Tuning a minibinder against a DUF3240 family protein

The target is a DUF3240 family protein, or possibly one domain of it.

Target sequence: MEYLLRLNIPPNLEEDVVDFLLGSDGIKGFQSLPVRGHGLAGAMSIAEQVAGRRQRIQFEIMLDADRLDALLQRLEEAFPVRDAIYWVTPIVRSGRLLATADS

Starting minibinder, 66 residues: MKKRKKPIKIKIQKITPEQEARFREHYRGRRSVRRIVELPDGKERPVTVTIKPIGGYFIKIYYLDN

Computed backbone of the complex, before any changes:
């Protein structure tokens, strides 16, 4: 069984989280995207207050279900930030469109 | 790794050969990248990050730009 871990963080951590995930075992893949947050993490930064919006980075991390707790513990140790949040959904099915190539 | 410039931060990450290949693919031979980082005073500053993939380790050295 596979999970999709969504991790929402301040933008200044994006590259450090990328390096952390590249150096992690048990991750099947990940991507990150800029998002506009509305009421997700704690108080807005001063820059966000001036701009009137919450700019965040959301990582989407695919991993096996039995790897989730270890990854979350390591993430907490590596990034002890108060306004990082996550949620997890099960993946019903995943695959490559060309899973078997006969070329 | 004992560079004489004044880094503001050094990060060292122990990596396996498989992980080293992922870092090399991601960085594709780049030896430095520019980033905006938040300093302890809450202000964001441009920095240059020197990337050193040395066998068994991945090292980032942060220097303030001016």
């Amino acid at each position: 069984m596979e999970y999709l871990l969504r991790l929402n963080i301040p933008p200044n951590l994006e590259e450090d989280v990328v390096d952390f995930l590249l150096g992690s075992d048990g991750i099947k893949g990940f991507q990150s995207l800029p998002v506009r947050g509305h009421g997700l993490a704690g108080a807005m930064s001063i820059a966000e207050q001036v701009a009137g919006r919450r700019q965040r980075i959301q990582f989407e991390i695919m991993l096996d279900a039995d790897r989730l707790d270890a990854l979350l513990q390591r993430l907490e140790e590596a990034f002890p930030v108060r306004d990082a949040i996550y949620w997890v959904t099960p993946i019903v099915r995943s695959g490559r469109l060309l899973a078997t190539a006969d070329s | 790794m004992k560079k004489r410039k004044k880094p503001i931060k050094i990060k060292i990450q122990k990596i396996t050969p498989e992980q080293e290949a992922r870092f090399r693919e991601h960085y594709r031979g780049r030896r430095s990248v520019r980033r905006i980082v938040e300093l302890p005073d809450g202000k964001e500053r441009p920095v240059t990050v020197t990337i050193k993939p040395i066998g068994g380790y991945f090292i980032k050295i942060y220097y303030l730009d001016n």

The site centres on a target helix carrying acidic E15, D16 and D19, greasy V18 and L22, and G23, followed by a loop with S24 and D25. The binder meets it with its first helix and neighbouring strands. All structures and binding changes here are computed predictions, not observations. Each candidate is compared with the current lead, initially the starting design.

How does R35H/K60Y affect predicted binding? On the binder's strands, R35 forms salt bridges with target E15 and D19, and K60 with target D16 and D19.

Result: It drops sharply, and no reliable pose emerges. Removing positive charges from an acidic patch is the likely cause, though neither replacement is tested alone.

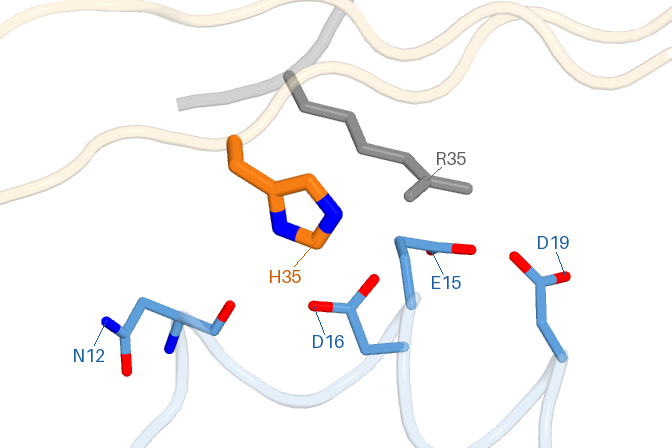
R35H near target N12, E15, D16 and D19, overlaid on the lead's pose, with the old side chain gray, the new orange and the target blue. In every panel, a dashed line is a polar contact in that particular model; the text counts only contacts that most of the models share.

Does R35E/Y62W make a better or worse predicted binder? Besides R35's salt bridges, this involves a hydrogen bond from the binder's fourth strand, Y62, to target D16.

Result: A far worse one, with no dependable placement. Glutamate probably repels the target's acids, and tryptophan lacks tyrosine's hydroxyl.

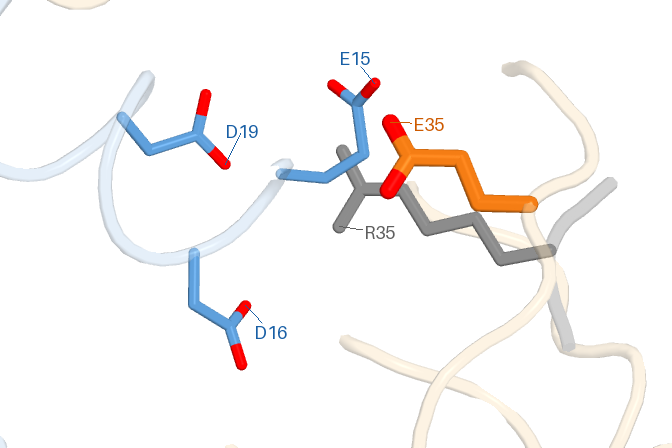
R35E overlaid near target E15, D16 and D19.

Is Q19S/F23K predicted to be stronger, weaker or unchanged? In the binder's helix, Q19 hydrogen-bonds to target D25 and the G23 backbone, while F23 rests against target D19, L22 and G23.

Result: Much weaker, with an uncertain pose. Serine may be too short, and lysine lacks a flat face to cover the helix beside glycine.

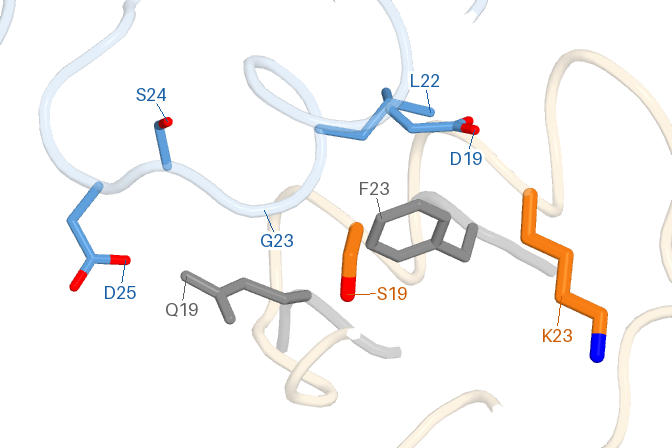
Q19S/F23K overlaid near target D19, L22, G23 and D25.

What does I10V/E44L do to modelled binding? Neither binder strand residue has a steady target contact.

Result: It improves, and this becomes the current lead. V10 stays clear, but L44 nestles against target N12 and A47, although the binder's K11 and R35 lose their bridges to target D16 and E15, respectively. New packing and less negative charge plausibly help, but V10 may contribute too.

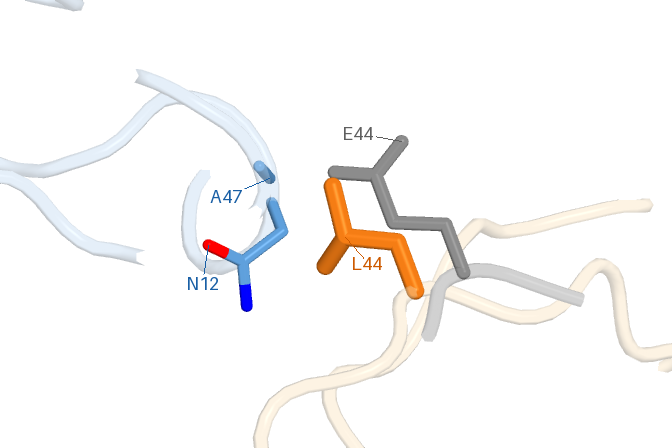
E44L beside target N12 and A47.

Would R22K/R35Q give a better or worse predicted binder? The binder's helical R22 hydrogen-bonds to the backbone of target L22 and S24, and R35 now bridges to target D16 and D19.

Result: A far worse one, with no convincing pose. Lysine keeps the charge but lacks arginine's fan of hydrogen-bond donors, and glutamine is neutral; either could matter.

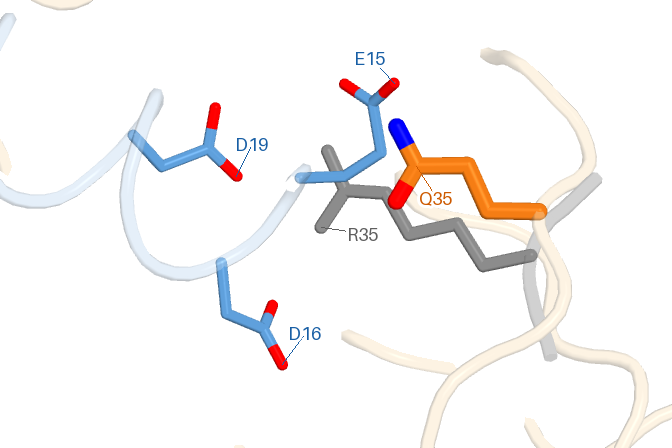
R35Q overlaid near target E15, D16 and D19.

Where does R34K fall in the predictions: stronger, weaker or unchanged? R34, on the binder's second strand, makes no lasting target contact.

Result: Stronger, and it joins the current lead. K34 makes none either, so the contacts leave this gain unexplained.

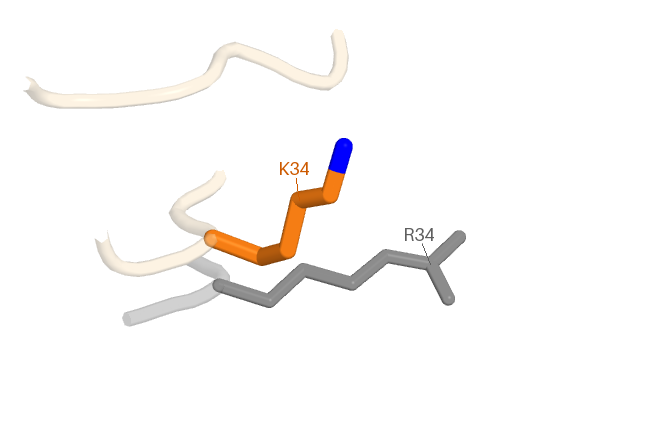
R34K, with no target residue close enough to draw.

How does computed binding respond to Q19S/H26L? The binder's Q19 holds target G23 and D25, and H26, further along its helix, lies against target V18 and L22.

Result: It falls steeply, and the pose is unresolved. Serine's short reach is again a suspect, though leucine may also fit poorly where a flat ring sat.

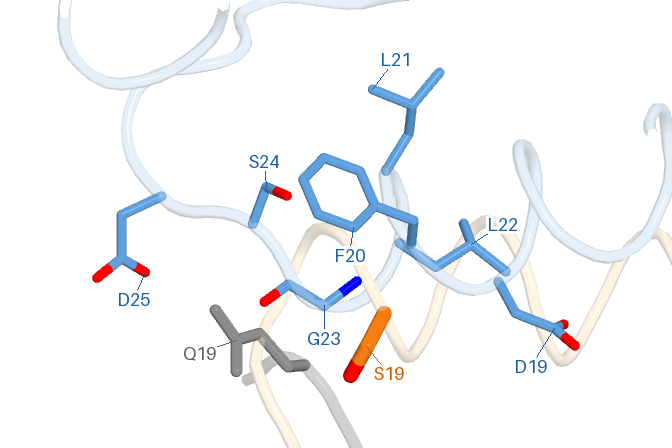
Q19S overlaid near target G23, S24 and D25.

Is the binder expected to be better or worse with V33M/P53F? Neither strand residue steadily touches the target.

Result: Better, and both enter the current lead. M33 just brushes target E15, and F53 stays away. Salt bridges shift: the binder's K11, R22 and R35 gain target D16, D25 and E15, respectively, while R35 releases D16 and D19, and K60 releases D16. The benefit may be indirect and cannot be assigned to either replacement.

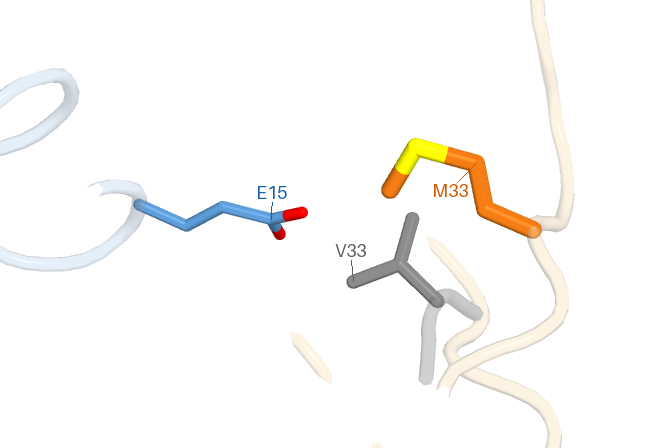
V33M beside target E15.

Should Q19Y be classed as stronger, weaker or unchanged in predicted binding? The binder's Q19 still lies against target G23, hydrogen-bonding to its backbone and to D25.

Result: Much weaker, with no trustworthy pose. A rigid ring probably cannot reproduce the hydrogen bonds of glutamine's flexible amide.

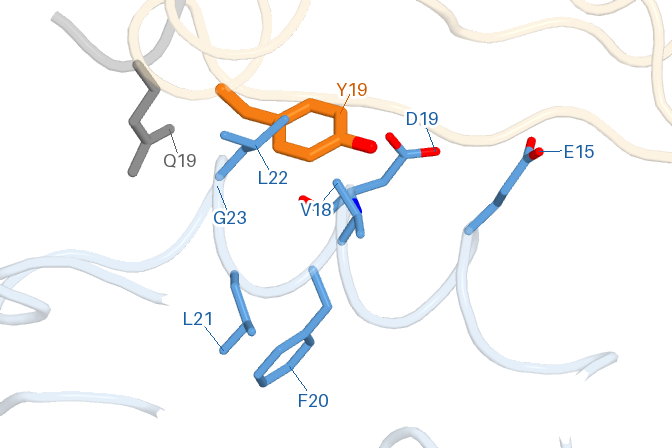
Q19Y overlaid near target D19, L22 and G23.

What happens to predicted binding with R22K/Y27F? The binder's R22 engages the backbone of target L22 and S24 plus the charge of D25, and its helical Y27 hydrogen-bonds to target D19.

Result: It drops sharply. K22 only grazes target L22 and S24, and F27 only grazes D19, although binder K11 gains a bridge to D19. Both replacements look conservative, yet each removes hydrogen-bonding groups that the site seems to use.

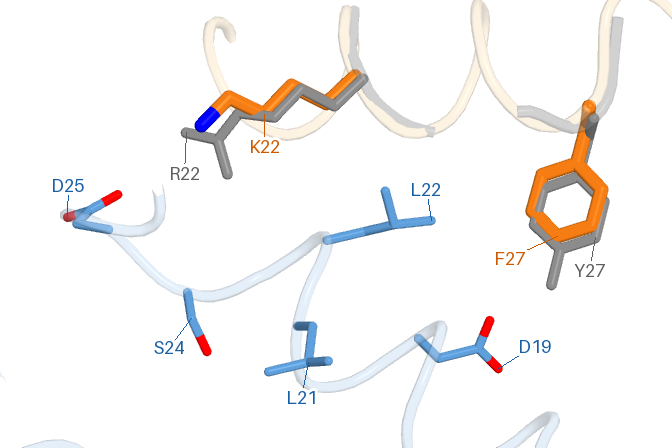
R22K/Y27F near target D19, L22, S24 and D25.

Does K11F make the modelled binder better or worse? K11, on its first strand, forms a salt bridge with target D16.

Result: Far worse. F11 finds no steady contact, and binder Q13 loses the target's D19 backbone. Binder K60 switches from target E15 to D16, which Y62 also engages. Positive charge probably suits this spot, though an earlier lead improved despite losing the same bridge.

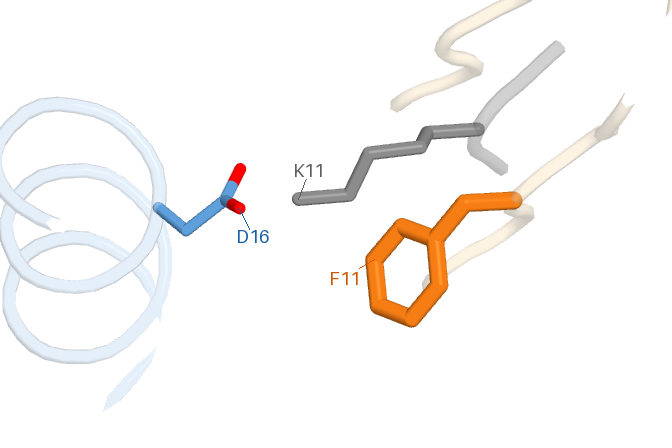
K11F near target D16.

Is S32R/M33V computed to be stronger, weaker or the same? On the binder's second strand, S32 has no steady contact and M33 skims target E15.

Result: Much weaker. Neither new residue holds the target. Binder K60 trades target E15 for D16 and leans on D19, while Y62 bonds to D16. These shifts do not clearly explain the loss, but adding positive charge is evidently no guarantee.

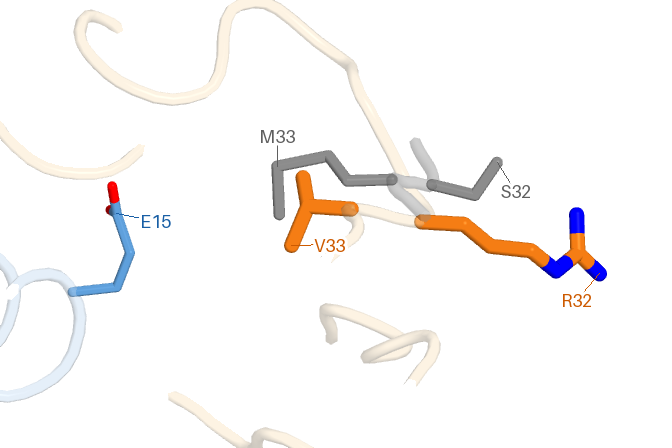
S32R/M33V near target E15.

How does Q19R/H26Y change predicted binding? The binder's Q19 bonds to target G23 and D25, while H26 covers target V18 and L22.

Result: It goes down. Y26 keeps that packing, and R19 lies against target G23, bonds to the S24 backbone and bridges to D25. However, binder R22 loses its D25 bridge and its bond to the L22 backbone, so the arginines may be competing.

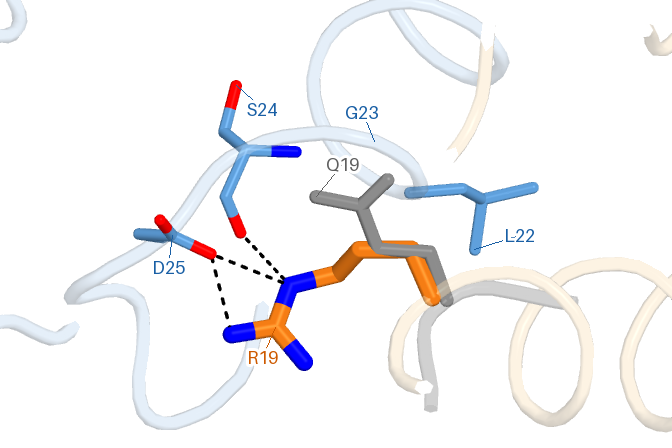
Q19R beside target L22, G23, S24 and D25.

Would R35W/F58L yield a better or worse predicted binder? The binder's R35 lies along target E15 and pairs with its charge, while F58, on the fourth strand, rests on target D19.

Result: A far worse one, without a settled pose. Tryptophan cannot form the salt bridge, and leucine may cover D19 less well.

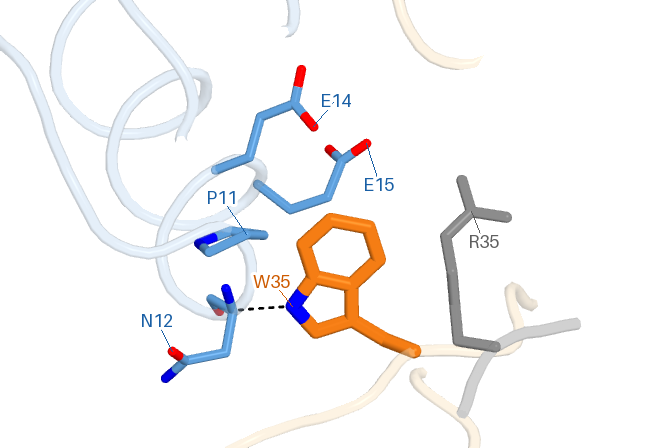
R35W near target P11, N12, E14 and E15.

Which predicted bin takes F23N/H26W: stronger, weaker or unchanged? Together, the binder's F23 and H26 cover target V18, D19, L22 and G23.

Result: Weaker by a wide margin, with no reliable placement. Asparagine probably offers too little nonpolar surface, and tryptophan may crowd the site.

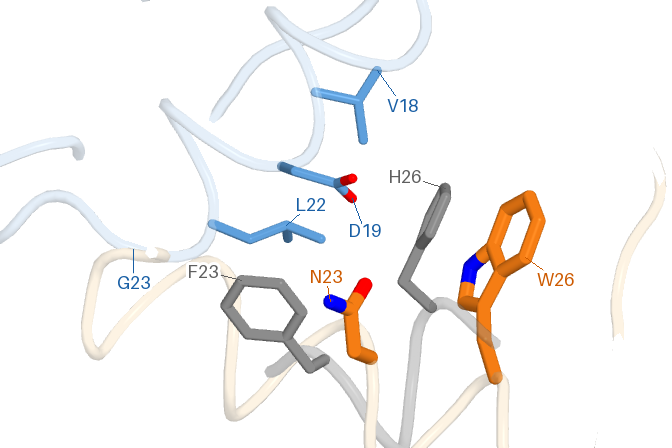
F23N/H26W overlaid near target V18, D19, L22 and G23.

What is the computed effect of F23S/Y27M on binding? The binder's F23 sits against target D19, L22 and G23, and Y27 donates a hydrogen bond to D19.

Result: It falls steeply, leaving the pose uncertain. Serine likely leaves a gap, and methionine cannot stand in for the hydroxyl.

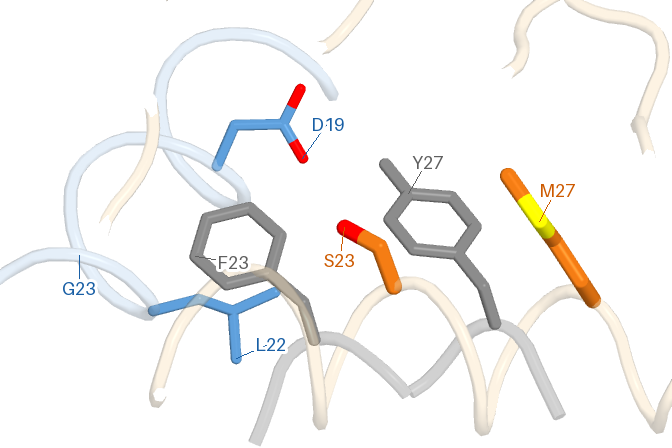
F23S/Y27M overlaid near target D19, L22 and G23.

Does R35Y/F58W leave a better or worse predicted binder? The binder's R35 pairs with target E15, and F58 contacts target D19.

Result: A far worse one, with no credible pose. Every R35 replacement tried sacrifices its dependable positive charge, a plausible common cause, though each comes with a second change.

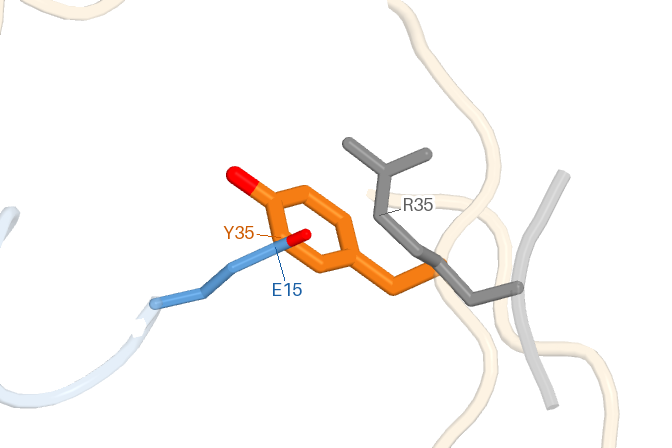
R35Y overlaid near target E15.

Does R22F come out stronger, weaker or unchanged in the predictions? The binder's R22 bonds to the backbone of target L22 and S24 and bridges to D25.

Result: Much weaker, with no well-defined pose. Phenylalanine offers neither donors nor charge, which suggests that those polar contacts matter.

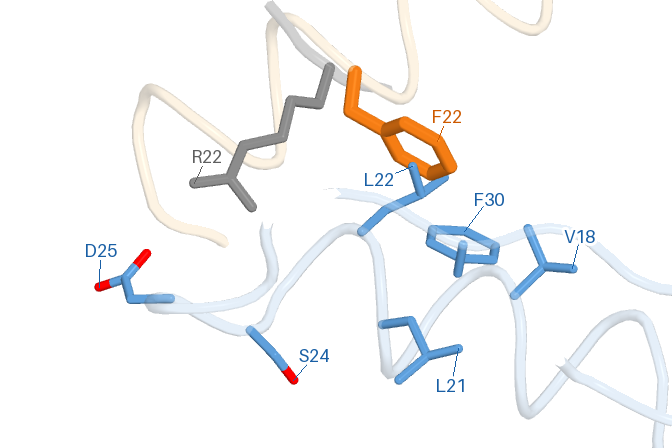
R22F overlaid near target L22, S24 and D25.

The best design carries I10V/V33M/R34K/E44L/P53F. It is predicted to bind far better than the start, with a confidently modelled interface.

Final sequence: MKKRKKPIKVKIQKITPEQEARFREHYRGRRSMKRIVELPDGKLRPVTVTIKFIGGYFIKIYYLDN

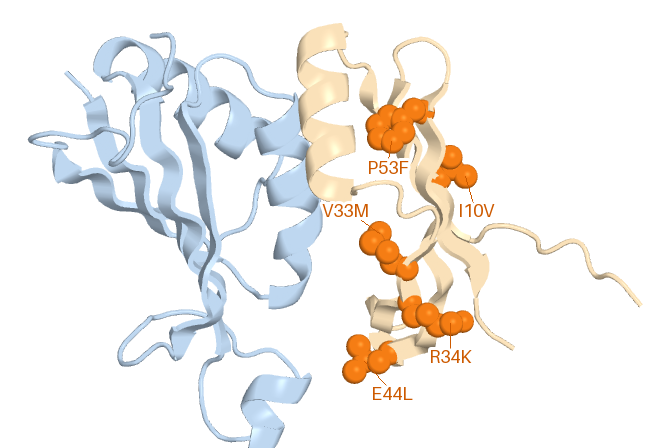
The final complex, with the target pale blue, the binder pale orange and the changed side chains as orange spheres.

For this target, the predictions favor positive side chains facing its acidic helix: binder K11 at D16, R35 at E15, and K60 at E15 and D19. At the end of that helix they favor precise hydrogen bonding, from glutamine at binder position 19 and arginine at 22. Between these, binder F23 and H26 lay flat rings over the target's V18 to G23 stretch, while Q13, Y27 and F58 surround target D19.

The clearest things to avoid are aromatic replacements at binder positions 11, 19 and 22, each harmful alone in the models. Paired replacements also argue against losing the charge at 35, the ring at 23 or the hydroxyl at 27. The predicted gains all come from positions that start without steady target contacts, so the models favor keeping the central interface and exploring around it.